The target was a UspA domain-containing protein from Pseudomonadota, possibly represented here by a single domain. Its binding site comprised a hydrophobic strand and the helices and loops around it.

Target sequence: MRKNYLVIIDESDELKNAIYFAAKRSAVNNADLIMLYVVRPAVNTEWASVGNLIEQEETSEGKKISRLWSAVVEEKFKIKPKIIIKMGDKVDEIIKFLKEDKTIRSLVLASSIENDNPGPIIKSLSKKMNDLPVPLVIIPGLISEKELDNLI

Starting minibinder, 72 residues: NLLVKFSVKLNGKTEIIFIFRLPNEKELSKDDIAREALKFVKKFFPLSEEEKKDVLEQIKEYIKKYGVKVVN

In silico complex, binder last:
């Protein structure tokens, strides 16, 4: 049965809104929150050893960011998220993961804090919506902390 | 498949966007599509009966203004 929530970990300022919404839904529903970080492959480098170092650094950073958000979620919502690290094209890996993990009910994203800009994930997913196997819920990136607290 | 996108205002000002695919093996009216969309909103938000009516009307207005896409 589909009940779990997926969020995509990145460094955006709006990520908090998506995480908090999804974590609250997971806690209320006794469901899991899954945090996916997608590492970009190193491309167009003339040096293989430079490519390997770039990928290692991005993987390490992705793990650090994911663990920091997981700790925030554990403290605030008393659930322990599952952390998944993948490497590849971000949108392709998101869709692939959604197709592989049949427990996921919804993908939760936040819109960019820049006016009239949905953000790169939302833009890319709009081109592949036919392949999206679960609903997408988009939380505003530009809301006050009070509005976010009322939403969750 | 139909690609249904809409936004609703909750708590008087917070806009949430929903995007989902809806099978169209049966021909659905715009009102039918809006009712299916409300089912998805209810999965994420507890709504009073008055709020359900308000959200349904917002969805109907959105679909009337912007339509839906047929996708495959």
């Amino acid at each position: 049965m589909r009940k779990n929530y997926l969020v995509i970990i990145d460094e955006s300022d709006e990520l908090k809104n998506a995480i908090y919404f999804a974590a609250k839904r997971s806690a209320v529903n006794n469901a899991d929150l899954i945090m996916l970080y997608v590492v970009r492959p190193a491309v167009n480098t003339e040096w293989a050893s430079v490519g390997n170092l770039i990928e290692q650094e991005e993987t390490s950073e992705g793990k650090k960011i994911s663990r920091l958000w997981s700790a925030v979620v554990e403290e605030k919502f008393k659930i322990k998220p599952k952390i998944i690290i993948k490497m590849g094209d971000k949108v392709d890996e998101i869709i692939k993961f959604l197709k592989e993990d049949k427990t996921i009910r919804s993908l939760v994203l936040a819109s960019s804090i820049e006016n009239d800009n949905p953000g790169p994930i939302i833009k890319s997913l709009s081109k592949k919506m036919n392949d999206l196997p679960v609903p997408l819920v988009i939380i505003p990136g530009l809301i006050s902390e009070k509005e976010l607290d009322n939403l969750i | 498949n139909l690609l249904v996108k809409f936004s609703v205002k909750l708590n008087g000002k917070t806009e949430i966007i929903f995007i989902f695919r809806l099978p169209n093996e049966k021909e659905l009216s715009k009102d039918d599509i809006a009712r299916e969309a409300l089912k998805f909103v209810k999965k994420f938000f507890p709504l009073s009966e008055e709020e359900k009516k308000d959200v349904l009307e917002q969805i109907k207005e959105y679909i009337k203004k912007y339509g839906v896409k047929v996708v495959n």

The binder's second strand paired with the target strand, with backbone hydrogen bonds joining binder I17 and I19 to target I138 and L136, respectively. Alongside, binder F40, F44 and F45, from the helix and the following loop, covered a target surface that included Y5, F21, P135 and V137. All structures and outcomes described here were computed, and none was measured in an experiment. The starting design served as the first reference, and only an improvement replaced a reference.

## Candidate 1: F45L

The predicted grip of the F45L variant on the target loosened. In the loop after the binder's helix, F45 had rested against target F21 and L151. The variant could not be placed reliably on the target, so no new contacts were available to explain the loss.

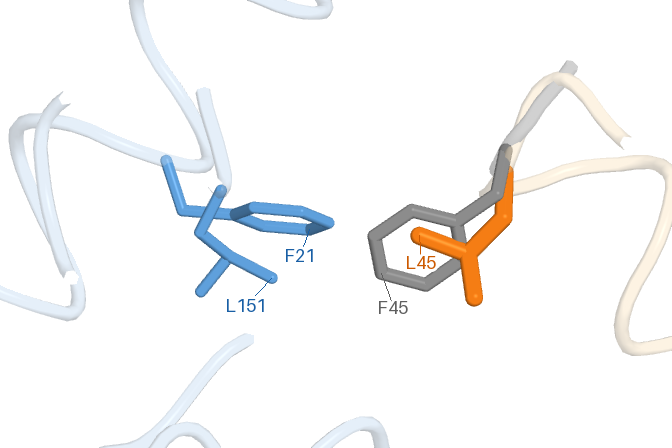
F45L, overlaid on the earlier pose near target F21 and L151, with the old side chain gray, the new one orange and target residues blue. Each close-up shows one of several predicted models, with close polar atoms joined by dashes; some don't hold up in repeat predictions, and the text doesn't count them.

## Candidate 2: K43D and F45L

Next to the reference, the K43D/F45L variant was predicted to bind better. L45 retained target F21 but lost L151, and binder I16 lost target P140. Since F45L alone had been unfavorable, the gain pointed to K43D in the helix. Both lysine and aspartate only grazed the target, but a negative charge probably suited nearby target R25 and R105 better. Both substitutions entered the reference.

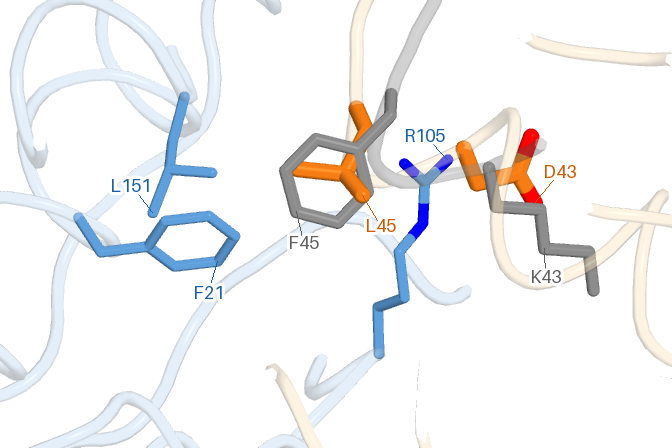
K43D and F45L with target F21, R105 and L151.

## Candidate 3: F18Y

With F18Y engineered into it, the binder was expected to be a far looser partner. F18, in the pairing strand, had lain against target V137. No dependable pose emerged for the variant, although the result suggested that this hydrophobic spot accommodated a polar hydroxyl poorly.

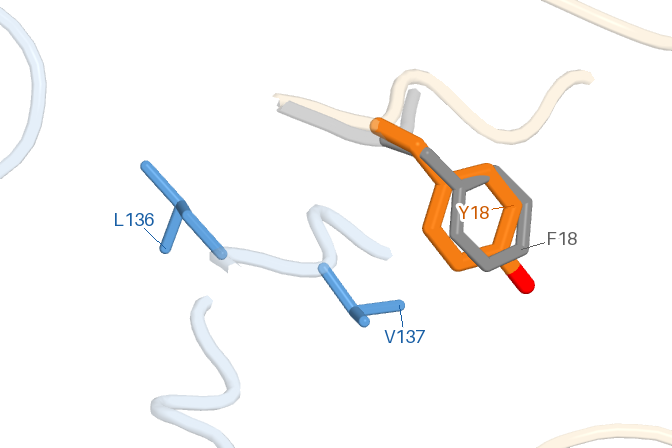
F18Y, overlaid on the earlier pose beside target L136 and V137.

## Candidate 4: E15A

The modelled grip of the E15A variant neither tightened nor loosened appreciably. Either residue at this strand position merely brushed target I138 and P140, so the carboxylate apparently contributed little. Binder F40 also lost contact with target V137, and the reference kept E15.

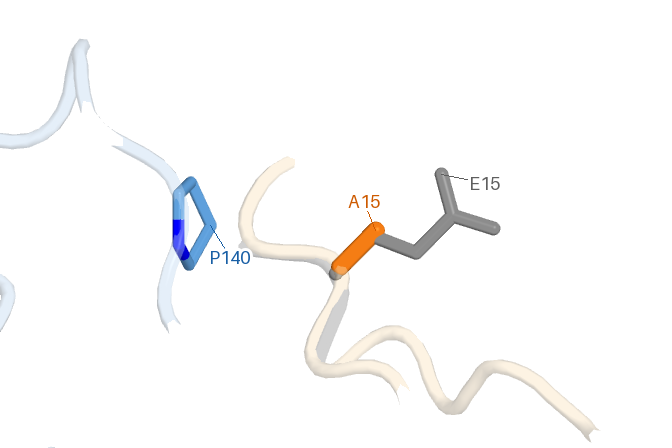
E15A beside target P140.

## Candidate 5: F20I and R21L

Compared with the reference, the F20I/R21L variant was computed to bind far worse. In the pairing strand, I20 still met target P135, but L21 could not reproduce the arginine's hydrogen bond to the backbone of target N130 and scarcely reached L132. Binder T14 also lost target P140. The missing bond was a plausible cause, although neither substitution was tested alone.

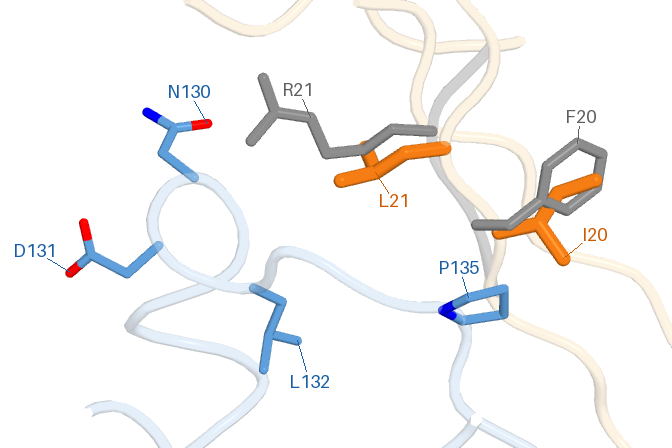
F20I and R21L with target N130, D131, L132 and P135.

## Candidate 6: I17T and F44N

Introducing I17T and F44N made the binder a much looser partner in the prediction. In the strand, T17 preserved the backbone bond and packing with target I138. In the helix, N44 hydrogen-bonded to target S106 and still touched V137, but gave up the contacts with Y5, F21 and R25. Binder F40 lost target V137, while binder R21 gained packing against N130. This pair alone could not show which substitution was responsible.

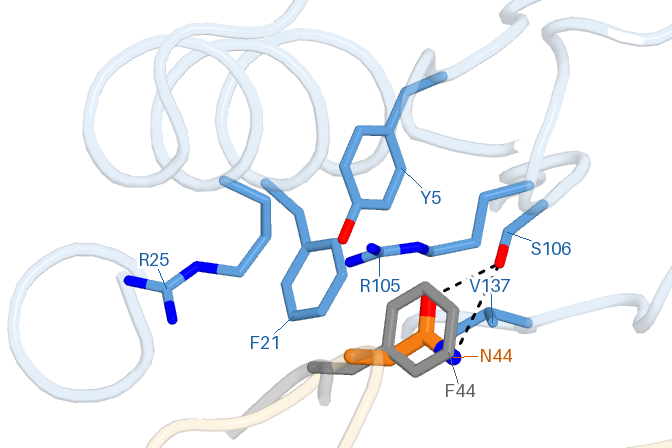
F44N among target Y5, F21, R25, R105, S106 and V137.

## Candidate 7: E15P

The computed hold of the E15P variant weakened. Like glutamate, proline only skimmed target I138 and P140, but neighboring binder T14 lost target L151. Because alanine had been tolerated here, the likely cause was proline's restricted backbone, which fits poorly in a regular strand.

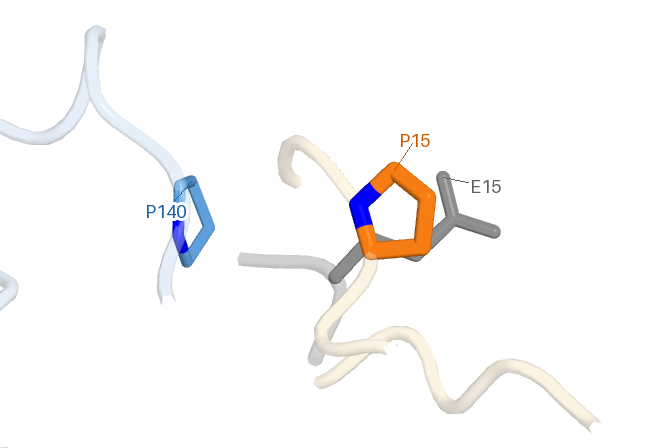
E15P beside target P140.

## Candidate 8: T14A

Beside the reference, the T14A variant was predicted to bind about equally well. Early in the pairing strand, T14 had touched target P140 and L151, whereas alanine reached only L151. The P140 contact therefore seemed dispensable, but with nothing gained, T14 stayed.

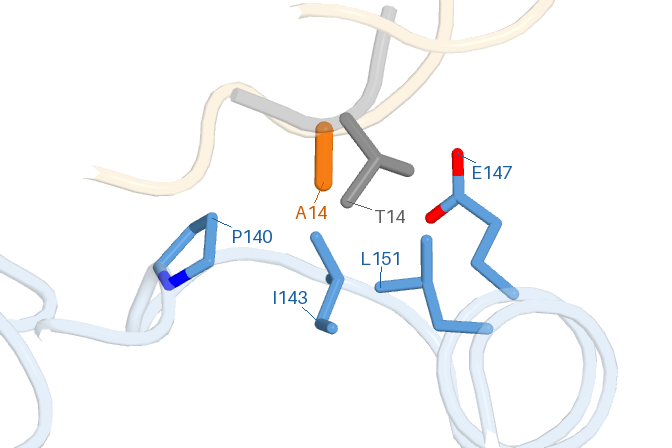
T14A with target P140, I143, E147 and L151.

## Candidate 9: F40V

With F40V built in, the target was expected to find the binder a tighter partner. From the helix, F40 had contacted target P135 and V137, while valine kept only P135. Farther away, binder T14 exchanged target P140 for I143. The smaller side chain may have let the binder settle differently, though the contacts offered no clear explanation. F40V was carried forward.

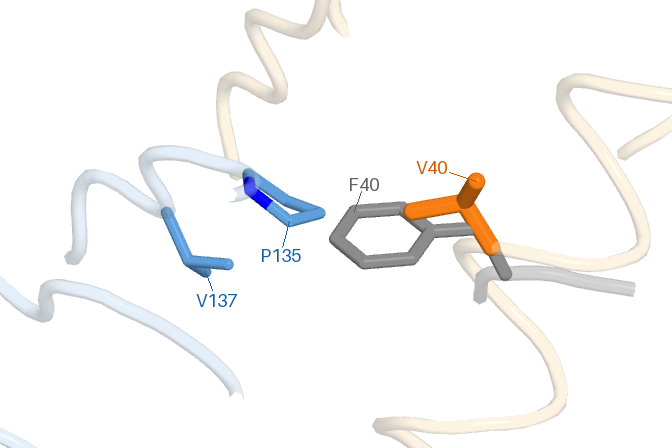
F40V with target P135 and V137.

## Candidate 10: F18N and D43E

The predicted grip of the F18N/D43E variant loosened sharply. In the current reference, binder F18 covered target V137 and binder D43 formed a salt bridge with target R105; the variant had no trustworthy pose. Glutamate conserved the charge, whereas asparagine replaced a hydrophobic ring with a polar amide. Together with the F18Y result, this made F18N the likelier cause without isolating it.

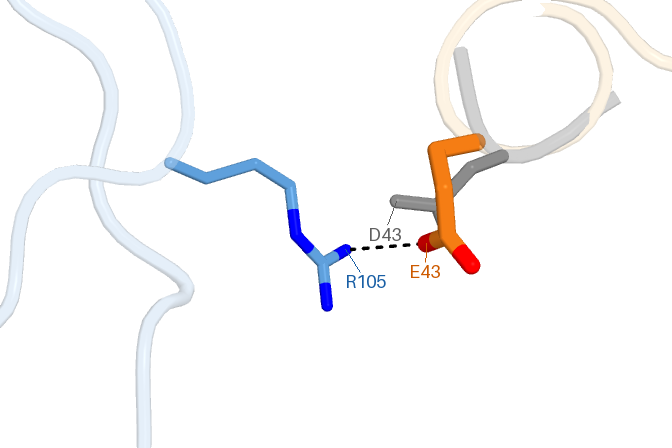
D43E beside target R105.

## Candidate 11: F44N

Relative to the reference, the F44N variant was modelled to bind better. In the helix, asparagine traded the ring's packing against target Y5, F21 and S106 for hydrogen bonds to Y5 and S106, keeping the V137 contact and its backbone bond to R25. The backbone of binder D43 gained bonds to target Y5 and R105, and binder T14 regained P140. A small amide seemed to suit this hydroxyl-bearing patch, and F44N joined the reference.

The loss in candidate 6 thus probably involved I17T, although that candidate had also carried F40 rather than V40.

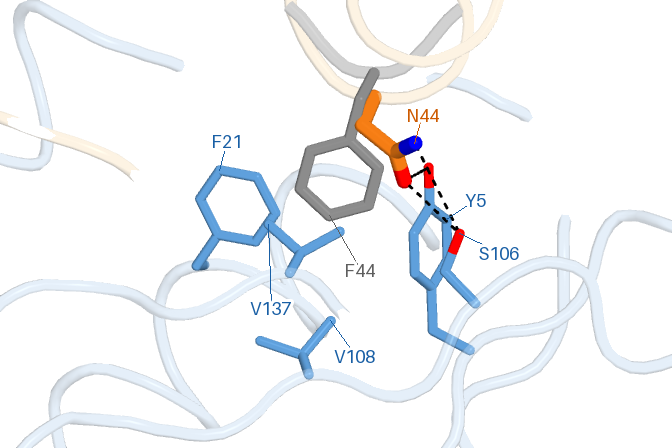
F44N among target Y5, F21, S106, V108 and V137.

## Candidate 12: D43N

Engineering in D43N left the binder an essentially unchanged partner in the prediction. This helix position now bonded to target Y5 and R105 through its backbone, which asparagine did equally. A negative charge appeared unnecessary in this setting, and the reference retained D43.

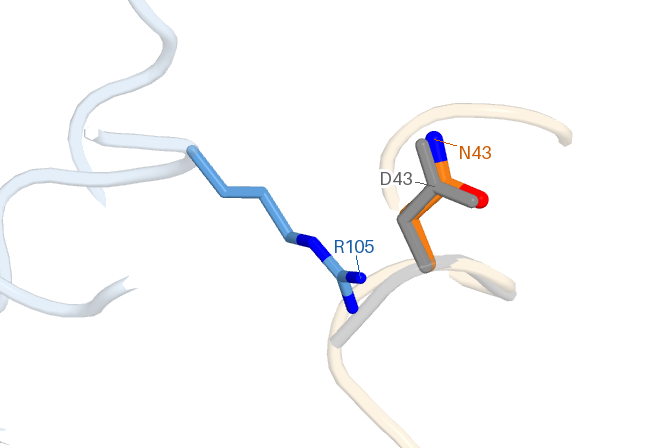
D43N beside target R105.

## Candidate 13: I16V

The computed grip of the I16V variant stayed about the same. The shorter strand residue kept target I139 and added L151, which binder L45 now also touched. Either branched hydrophobic side chain seemed adequate, and I16V was not adopted.

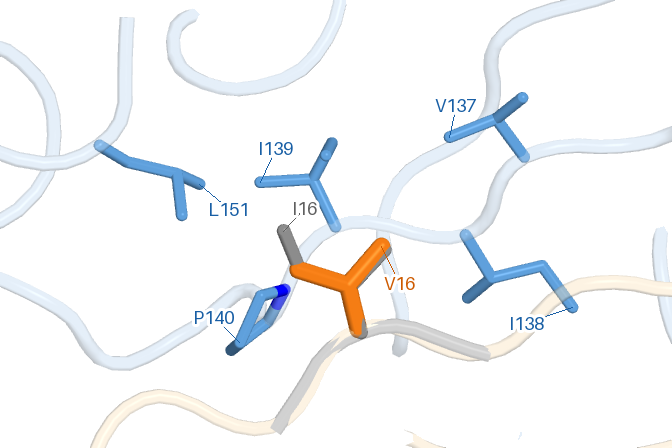
I16V with target V137, I138, I139, P140 and L151.

## Candidate 14: K13H and T14W

Against the reference, the K13H/T14W variant was predicted to bind worse. Early in the pairing strand, H13 lost the lysine's glancing approach to target E147. W14 kept target P140 and I143, added L142 and hydrogen-bonded to E147, but lost L151. That loss echoed E15P, although the bulky ring or the removal of positive charge could also have mattered.

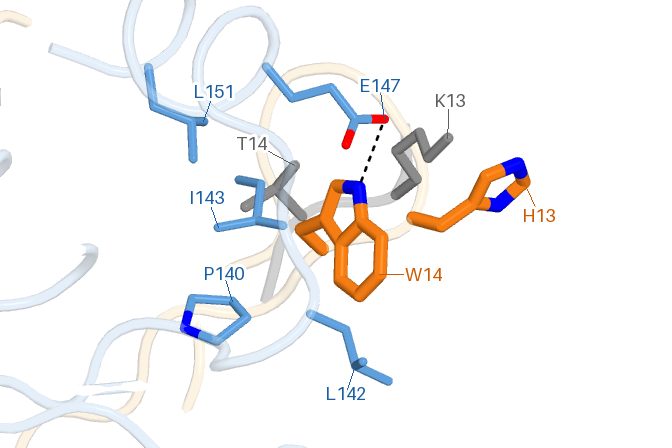
K13H and T14W with target P140, L142, I143, E147 and L151.

## Candidate 15: N11K

With N11K installed, the binder was expected to be about as tight a partner as before. Both asparagine and lysine in this loop made only fleeting contact with target N150 and L151, consistent with a peripheral position. Binder I16 gained target L151 without evident benefit, and N11 was retained.

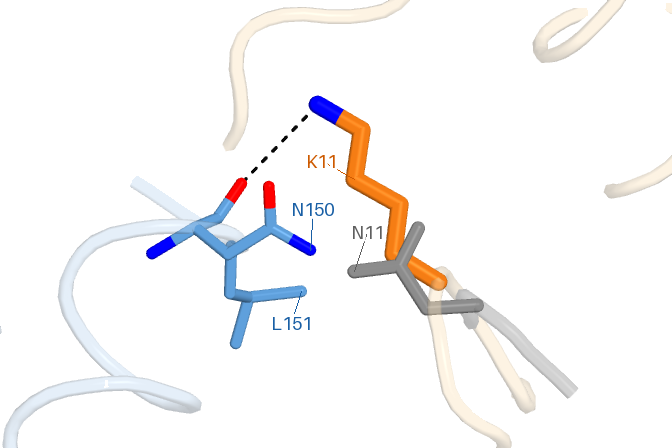
N11K near target N150 and L151.

## Candidate 16: R21H

The modelled hold of the R21H variant was little changed. Arginine had hydrogen-bonded to the backbone of target N130; histidine bonded instead to the backbones of M129 and L132 while resting against N130 and L132. Binder L3 lost target M129. Either polar side chain could apparently secure this end of the strand, and R21 remained.

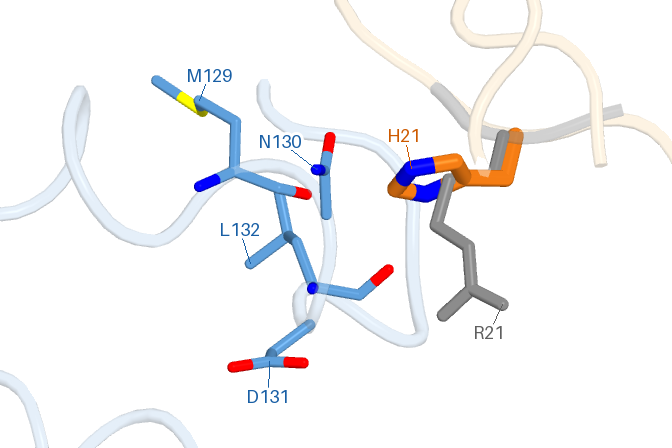
R21H with target M129, N130, D131 and L132.

## Candidate 17: I17W and N44T

Next to the reference, the I17W/N44T variant was computed to bind worse. W17 maintained the strand's backbone bond and packing with target I138. In the helix, T44 gained target F21 but lost the hydrogen bonds to Y5 and S106. Binder D43 also lost its bond to target R105, and binder P46 its contact with I152. The depleted polar network offered an explanation, but a cost from tryptophan could not be excluded.

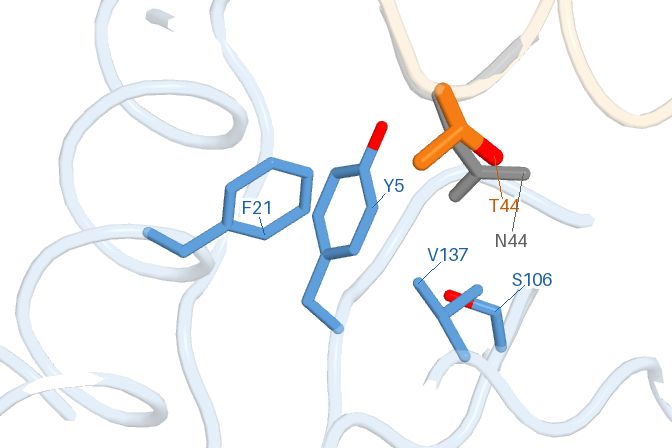
N44T among target Y5, F21, S106 and V137.

## The resulting design

The best design was candidate 11, which carried F40V, K43D, F44N and F45L. It was predicted to bind far better than the starting design, with a confidently modelled interface.

Final sequence: NLLVKFSVKLNGKTEIIFIFRLPNEKELSKDDIAREALKVVKDNLPLSEEEKKDVLEQIKEYIKKYGVKVVN

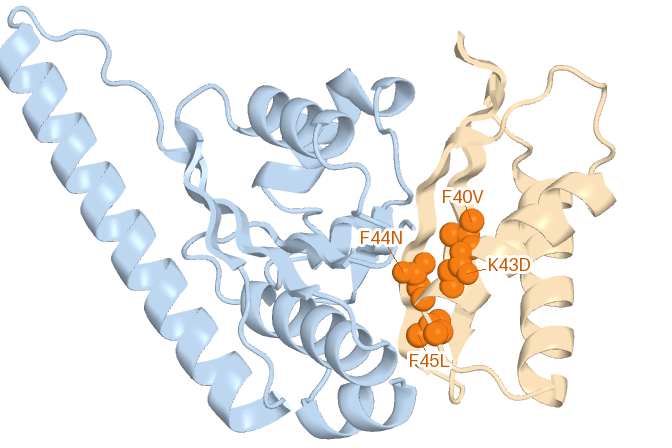
The final complex, with the target pale blue, the binder pale orange and side chains that differ from the start as orange spheres.

The predictions favored a binder that paired with target L136 and I138 through the backbone of I19 and I17, supported by hydrophobic side chains: isoleucine or valine at 16, isoleucine at 17, and phenylalanine at 18 and 20. Binder position 21 suited arginine or histidine, both able to hydrogen-bond to the target backbone. In the helix, they favored a small valine at 40 against target P135, aspartate or asparagine at 43 near R105, and asparagine at 44 to bond with Y5 and S106.

They argued against a tyrosine hydroxyl at binder position 18, proline at 15, and leucine at 45 while lysine remained at 43. Less certainly, because the substitutions came in pairs, they also disfavored asparagine at 18, tryptophan at 14 or 17, threonine at 17 or 44, and aliphatic replacements at 20 and 21.